# Questions at an interface: a nanobody meets a PIN-family toxin

The target is a putative toxin component, PIN family, of a toxin-antitoxin system from Chloroflexota.

Target sequence: MLRVVLDTNQFVSSVLVRQGLPAQVLDAWRRREFLLITSPFIIAEIRSTLSYPRIRRKYPLTDDDVERLVTLLEQDALVVPDELDVTGAIPADPTDDMVLACAVEGQADLIVSGDHHLLSLGEYQGIPIVTAREFLERLQTAP

Starting nanobody, the first baseline: DVQLVESGGGLVQPGGSLRLSCAASESDFRFLPIAWYRQGPGEQRELVAVIYPRGGTKYADSVKGRFTISRDNAKNMVYLLMSNLRPEDTAVYYCNRGSRAPWGQGTQVTVSS

Backbone model:
């Protein structure tokens, strides 16, 4: 079973968008087709992102909905403790370092992201960084 | 909505010291990397220092050896101790958890020459 980190915005898109690639990623997780690796940092970022006024105006989310989602993550994903020291250079955005640290600590097979900064790395310590399309293609072709 | 609030700026002579504070109200603060940025007159905002949840730190080359970032997770505080200040350190200083998060008002540091 593939061990997969979804970056914050990838997971948020998968929860909010009802059709297309983000929805397919969530459906694959619900079907237990991969092991989701996450961390207290990523969960905190998900909670924060789903609380943004622009998100709450567009989607009918309540605080209770967000807390139920966080509980689901804590129960059904593998939550690494964020104990690994950051290994990246000083970046424009230190949140990318936290996603990479989660993947290393959780021994992820791949990182799924739509973020150009992460995607431009190609890989980190042997862990490929791929789009949702590439990820879903790998799931479809796995024996 | 979560806000990070900067304080501790002021006017200081070259060679002086200041300690900036970053206060958070967010309950998940202890899981977040926090960074100090600065923006001088007519300049782009630049990263100065980062502290990660476990206490690892990184510094811009221009401040290494003079600035120290630290955190107190029990108080939801991050500090920037600035020593041996120079006129070129004059800027508005901001704390943030990433360049994509909303910016606060910042705190002005002026090093007069």
């Amino acid at each position: 079973m593939l061990r997969v980190v979804l970056d914050t915005n990838q997971f948020v898109s998968s929860v909010l968008v009802r059709q297309g690639l983000p929805a397919q990623v969530l459906d694959a997780w619900r079907r237990r087709e991969f092991l989701l690796i996450t961390s207290p940092f990523i969960i905190a970022e998900i909670r924060s992102t789903l609380s943004y006024p622009r998100i709450r105006r567009k989607y009918p989310l309540t605080d209770d909905d967000v807390e139920r989602l966080v509980t689901l993550l804590e129960q059904d994903a593998l939550v690494v403790p964020d104990e690994l020291d950051v290994t990246g250079a000083i970046p424009a955005d230190p949140t990318d370092d936290m996603v990479l640290a989660c993947a290393v600590e959780g021994q992820a097979d791949l990182i799924v992201s739509g973020d150009h900064h992460l995607l431009s790395l190609g890989e980190y310590q042997g862990i490929p960084i791929v789009t949702a399309r590439e990820f879903l293609e790998r799931l479809q072709t796995a024996p | 909505d979560v806000q990070l609030v900067e304080s501790g700026g002021g006017l200081v002579q070259p060679g002086g010291s200041l300690r900036l504070s970053c206060a958070a109200s967010e309950s998940d603060f202890r899981f977040l990397p926090i960074a100090w940025y600065r923006q001088g007159p007519g300049e782009q905002r630049e990263l100065v220092a980062v502290i990660y949840p476990r206490g690892g730190t990184k510094y811009a080359d221009s401040v290494k050896g003079r600035f120290t970032i630290s955190r107190d997770n029990a108080k939801n505080m991050v500090y920037l101790l600035m020593s041996n200040l120079r006129p070129e350190d004059t800027a508005v200083y901001y704390c943030n958890r990433g360049s994509r998060a909303p910016w606060g008002q910042g705190t002005q540091v002026t090093v007069s020459s």

Every structure and every outcome below is computed by a model, and none has been measured.

## 1. L32A/Y52V

What happens when two side chains in different loops are both cut down, L32 to alanine in CDR1 and Y52 to valine in CDR2? The double swap is much less likely to bind, by the model, so the baseline stays as it was. In the baseline, the binder's L32 packs against the target's F41, while its Y52 lies against P94, D97 and M98 and hydrogen-bonds to D97. The variant can't be placed with confidence, so its new contacts can't be read. A likely reason is lost contact area: alanine and valine are smaller, and valine can't hydrogen-bond through its side chain. The pair doesn't say which loss matters more.

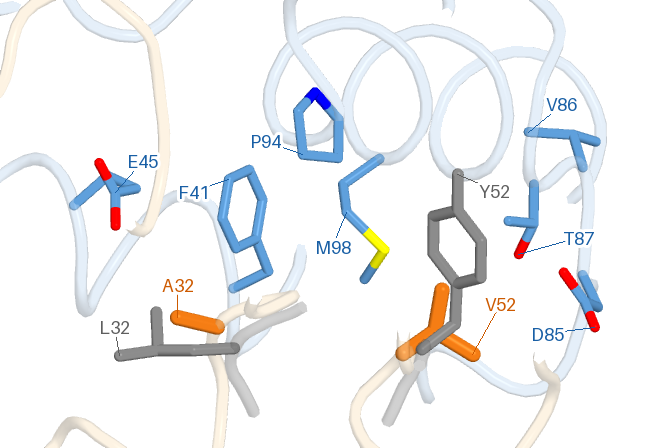
Close-up of L32A/Y52V near the target's F41, P94 and M98, with the old side chains gray, the new ones orange and the target's residues blue. Throughout, dashed lines are the polar contacts of just the one model drawn; a bond that most other predictions lack is treated as absent in the text.

## 2. P33E/R54S

Can CDR1 take an acid at position 33 while CDR2 gives up its arginine at 54? This step is predicted to impair binding, and the baseline is kept. P33 sits in a greasy spot against the target's F41, P94 and M98; R54 reaches the acidic D82 and E83. Again the model settles on no trustworthy placement for the variant. Perhaps a charged glutamate is poorly suited to such nonpolar neighbors, though the serine arrived with it and could share the blame.

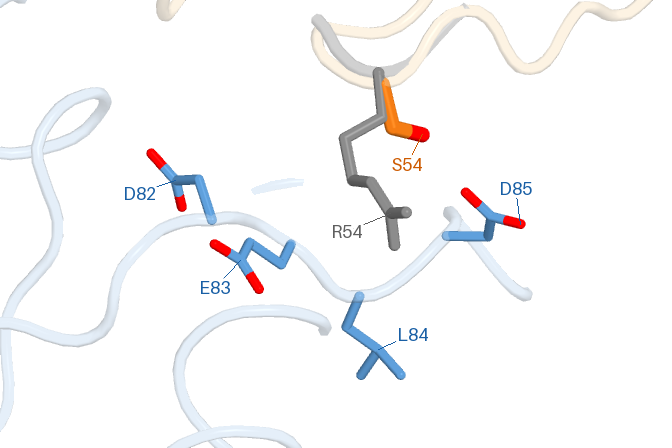
Close-up of R54S, laid onto the earlier design's pose, with the target's D82, E83, L84 and D85.

## 3. R54T/K58W

Now two CDR2 positions change together: what do a short threonine at 54 and a broad tryptophan at 58 do? The pair is predicted to improve binding, and it becomes the new baseline. T54 still touches the target's E83 but no longer D82. K58 had only grazed A89 and I90, whereas W58 packs against P91. The binder's Y52 also picks up contact with T87. One plausible reading is that a large aromatic ring makes more of a proline than a loosely placed lysine did. Neither swap was tried alone here, so the credit stays shared.

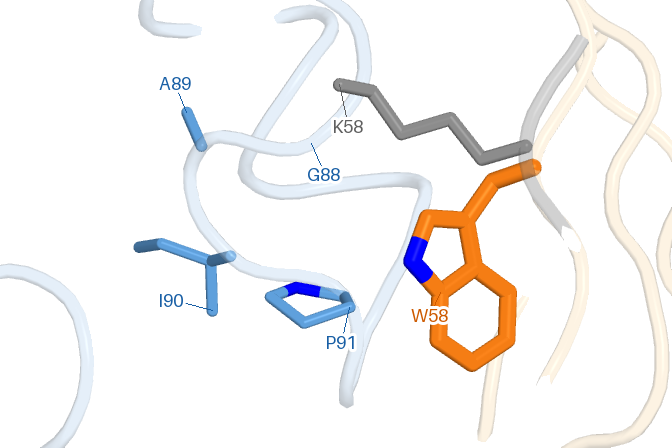
Close-up of K58W with the target's G88, A89, I90 and P91.

## 4. A35P/Y52M

Would methionine do the work of tyrosine at 52, with proline replacing alanine at 35, at the end of CDR1? By the model, this design is far less likely to bind, and the baseline doesn't move. Y52 had been packing on the target's T87, P94 and D97 and hydrogen-bonding to D97; A35 only brushed P94. No reliable pose comes back for the variant. Methionine is greasy and fairly large but can't replace the tyrosine's hydrogen bond, which may be part of the cost. Proline, which restricts the backbone, may be another part.

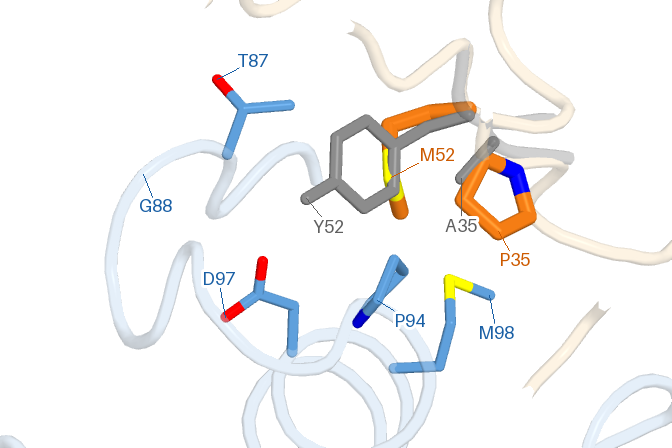
Close-up of A35P/Y52M, laid onto the earlier design's pose, with the target's T87, G88, P94, D97 and M98.

## 5. D28N/S99E

What if a negative charge leaves CDR1 at position 28 and another appears in CDR3 at 99? The complex is predicted to be destabilized, so neither swap is carried forward. N28 keeps its packing on the target's A44 but loses the salt bridge that D28 made with R47. S99 had hydrogen-bonded to D93; E99 instead lies against A92. An acid placed near the acidic D93 could well be unfavorable, yet the lost salt bridge may matter too, and this pair can't separate them.

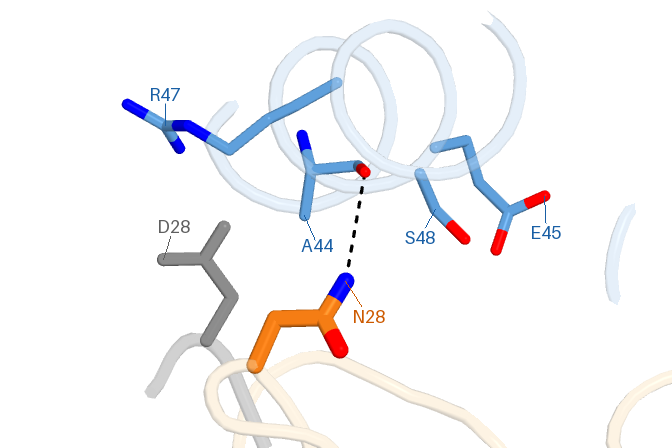
Close-up of D28N with the target's A44, E45, R47 and S48.

## 6. L32F

Here is a single swap in CDR1: does an aromatic ring do anything at 32 that leucine doesn't? It is predicted to stabilize the complex, and F32 joins the baseline. Where L32 touched only the target's F41, F32 covers F41, A44 and E45. Next to it, F31 gains contact with A44 and P33 with T95. The larger ring probably helps by filling more of this surface. The gain comes even though R97 loses a salt bridge with E45, and R100 loses its salt bridges with D93 and D115.

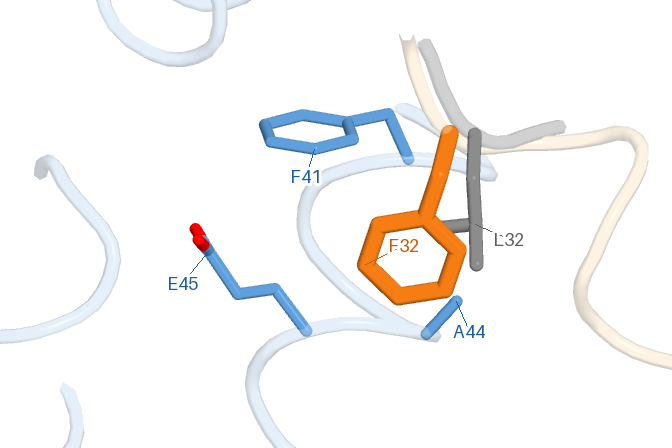
Close-up of L32F with the target's F41, A44 and E45.

## 7. F31T/W58K

What follows if F31 in CDR1 shrinks to threonine while position 58 in CDR2 returns to lysine? This pair is more likely to bind, by the model, and becomes the baseline. T31 exchanges F31's contacts with the target's P40 and A44 for one with F41. W58 had packed on P91; K58 now packs on I90, hydrogen-bonds to the backbone of A89 and forms a salt bridge with D97. That opposite-charge pairing, absent when lysine last stood here, is a reasonable explanation, but F31T changed at the same time. T54 also gains a hydrogen bond to D85, while D28 gives up its salt bridge with R47.

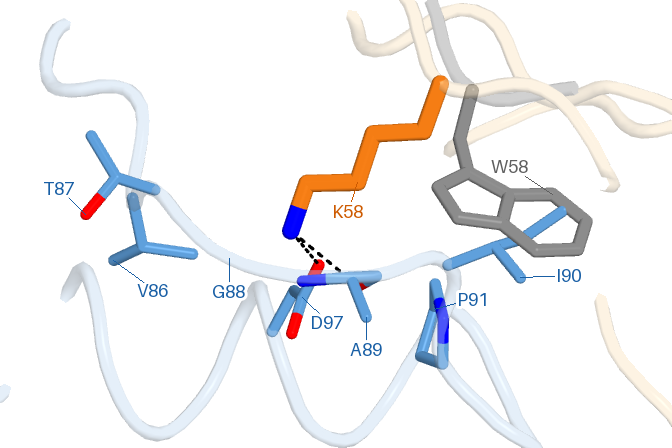
Close-up of W58K with the target's V86, T87, G88, A89, I90, P91 and D97.

## 8. G56R/R100K

Does it matter which basic residue sits at 100 in CDR3, if CDR2 also gains an arginine at 56? Predicted binding is about the same, and the baseline is retained. R56 packs on the target's D85 and T87, where G56 barely reached D85. K100, however, loses R100's salt bridge with E45 and only skims N9, Y52 and T95 of the target. A gain at one site may be offsetting a loss at the other, or neither may count for much.

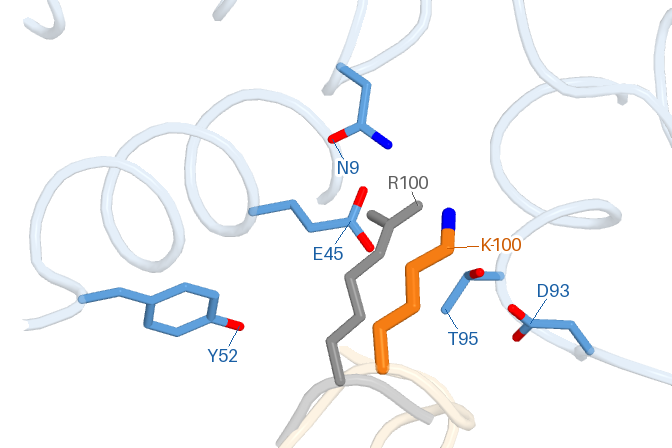
Close-up of R100K with the target's N9, E45, Y52, D93 and T95.

## 9. S99T/R100H

Two neighbors in CDR3 change next: how does the design respond to threonine at 99 and histidine at 100? The model sees no real difference in binding, and the baseline stands. T99 keeps the hydrogen bond to the target's D93, as expected of a residue that shares serine's hydroxyl. H100 loses the salt bridge with E45; it packs on the target's Y52 and hydrogen-bonds to it through its own backbone. The new contacts may make up for the lost one.

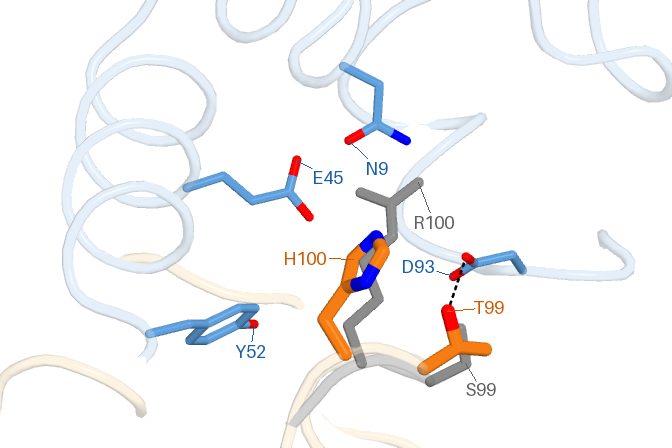
Close-up of S99T/R100H with the target's N9, E45, Y52 and D93.

## 10. T54K

The target is acidic around position 54 of CDR2, so what does a lysine there bring? On its own, this swap is predicted to impair binding severely, and T54 stays. Yet K54 does find its opposite charge: it packs on the target's D82 and E83 and forms a salt bridge with E83. What disappears is T54's packing and hydrogen bond with D85. The contacts don't really account for so large a drop. They do show that a matched charge is no guarantee of a better prediction.

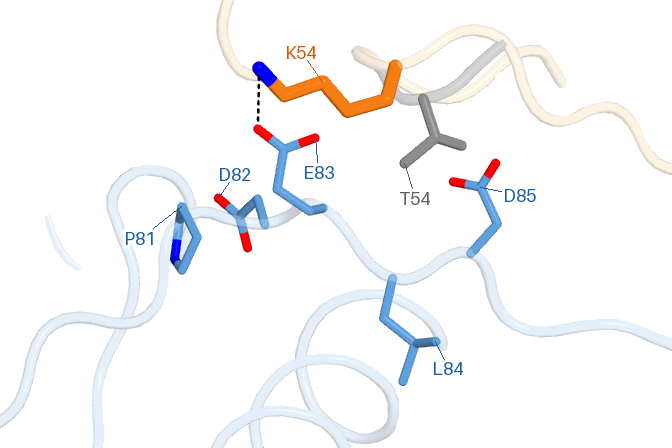
Close-up of T54K with the target's P81, D82, E83, L84 and D85.

## 11. F32L/P53N

What if position 32 goes back to leucine while P53, in CDR2, becomes asparagine? Together these swaps make the design much less likely to bind, by the model, so both are dropped. L32 keeps F41 but loses the target's A44 and E45. N53 gives up P53's packing on M98 for a hydrogen bond to the backbone of D82. Elsewhere, L47 loses I90 and P94, and K58 loses its packing on I90. New salt bridges, from R97 to E45 and from R100 to D96, don't rescue the prediction. Less nonpolar contact is the likeliest theme, with the two swaps' shares unknown.

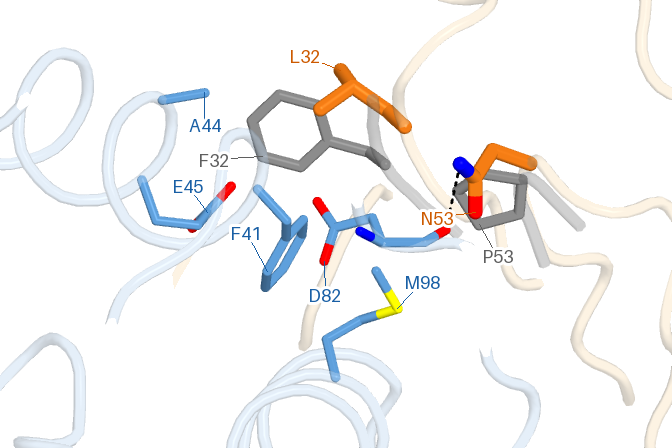
Close-up of F32L/P53N with the target's F41, A44, E45, D82 and M98.

## 12. F32M/T54N

Can a flexible, greasy methionine stand in for the ring at 32, with asparagine at 54? The pair is predicted to destabilize the complex strongly, and the baseline is unchanged. M32 barely meets the target's F41 and loses A44 and E45. N54, by contrast, still packs on E83, still hydrogen-bonds to D85 and adds a hydrogen bond to the backbone of E83. The visible loss is therefore mostly at 32, which suggests, without proving, that the missing aromatic surface is the larger problem.

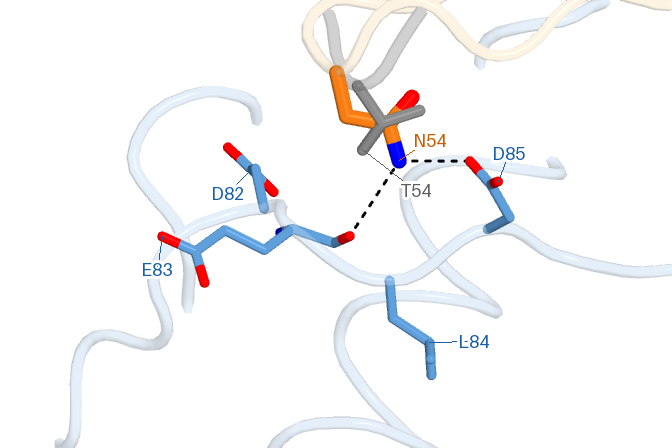
Close-up of T54N with the target's D82, E83, L84 and D85.

## 13. F32Y/Y59L

Suppose the ring at 32 stays but gains a hydroxyl, while Y59 in CDR2 becomes leucine. What changes? Very little: predicted binding is roughly level, and the baseline is kept. Y32 holds the target's F41, A44 and E45 and adds a hydrogen bond to E45, while R100 loses its salt bridge with that same residue. Position 59 only grazes I90 before and after. Keeping the aromatic ring probably explains the steadiness at 32.

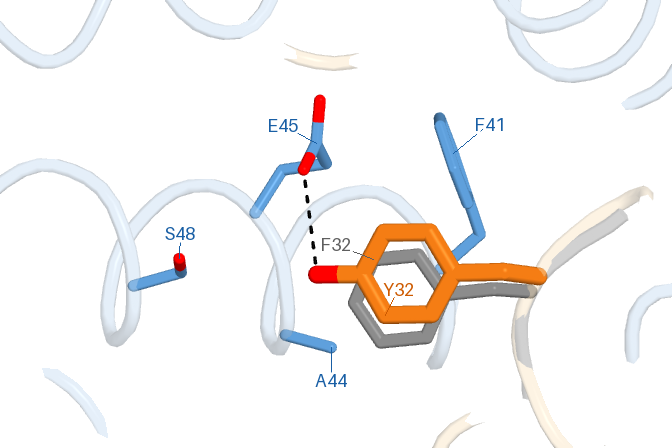
Close-up of F32Y with the target's F41, A44, E45 and S48.

## 14. A35V

A35 barely touches the target's P94, so is there room for a larger side chain? Valine here is predicted to impair binding, and alanine remains. V35 does gain packing on P94. But L47 loses I90, T54 loses its hydrogen bond to D85, and K58 exchanges its packing on I90 for a hydrogen bond to that residue's backbone. The extra bulk may disturb its surroundings more than its own new contact repays.

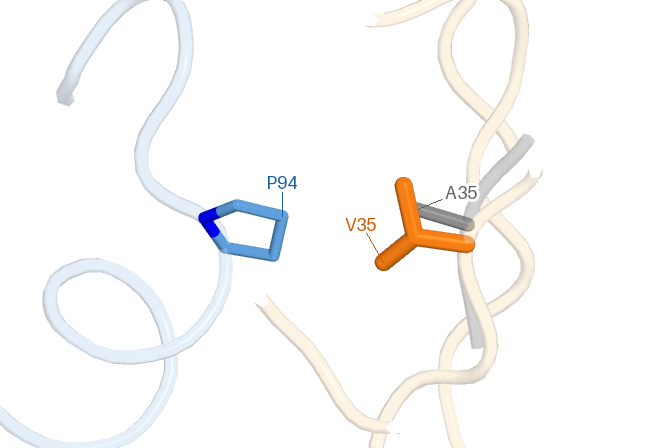
Close-up of A35V with the target's P94.

## 15. V50D/G56N

How does CDR2 fare with aspartate at 50 and asparagine at 56? The model rates this design far less likely to bind, and the baseline holds. V50 packs on the target's P94, while G56 hardly touches D85. The variant has no pose firm enough to interpret. A charged side chain in place of a nonpolar one beside a proline is a plausible cause, but G56N can't be cleared.

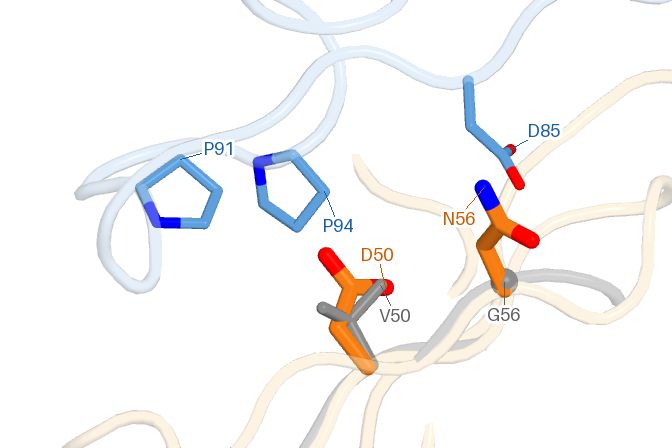
Close-up of V50D/G56N, laid onto the earlier design's pose, with the target's D85, P91 and P94.

## 16. F32Y

What does tyrosine at 32 do with no other swap beside it? Predicted binding is essentially unchanged, and F32 stays in the baseline. Y32 packs on the same three target residues, F41, A44 and E45, and V50 gains contact with I90. The shared aromatic ring is the likely reason. Since this swap is neutral alone and was neutral alongside Y59L, leucine at 59 probably costs little as well.

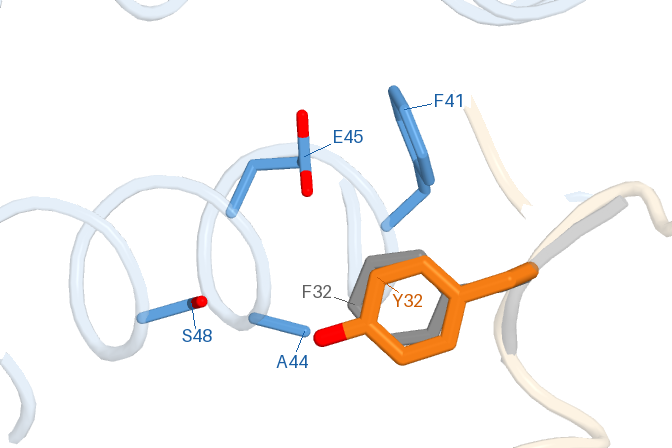
Close-up of F32Y with the target's F41, A44, E45 and S48.

## What does this target want from a binder?

The last baseline is the best design overall, predicted to improve binding by a large margin over the start. It differs from the start by F31T, L32F and R54T, with K58 back at its original lysine.

Final design: DVQLVESGGGLVQPGGSLRLSCAASESDFRTFPIAWYRQGPGEQRELVAVIYPTGGTKYADSVKGRFTISRDNAKNMVYLLMSNLRPEDTAVYYCNRGSRAPWGQGTQVTVSS

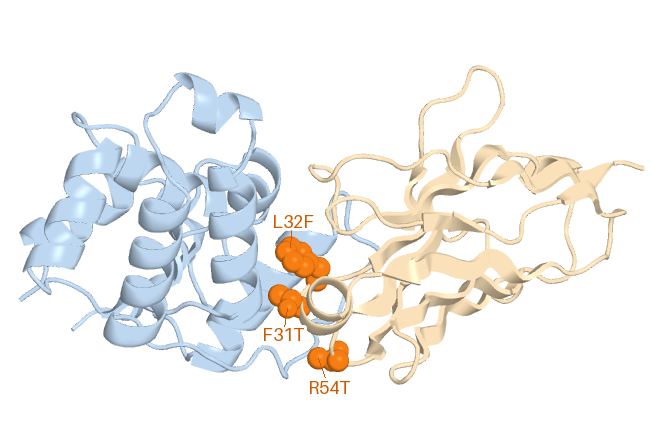
The whole final complex, with the target pale blue, the binder pale orange and the side chains that differ from the start shown as orange spheres.

The predictions favor a large aromatic side chain at 32, against the target's F41, A44 and E45. Phenylalanine beats leucine when swapped alone, tyrosine matches it, and the pairs carrying alanine or methionine do badly.

Around P94 and M98, they favor keeping P33, V50, Y52 and P53. Acids at 33 and 50, smaller or non-aromatic residues at 52, and asparagine at 53 all appear in losing pairs, so the advice is sound but the blame is shared. Position 35 should stay small: valine alone is unfavorable.

Beside E83 and D85, threonine at 54 is the favored choice, and lysine is one to avoid despite the acidic surroundings. At 58, lysine can pair with D97, but tryptophan also appeared in an improving pair, so the preference isn't settled. Threonine at 31 is likewise supported only as part of a pair.

In CDR3, a small hydroxyl residue at 99 suits D93, while glutamate there belongs to a losing pair. R100's salt bridge with E45 looks dispensable, since several designs lose it with no clear change in the prediction. The broader lesson is to secure the aromatic and nonpolar contacts first, and not to count on an added charge to improve the prediction by itself.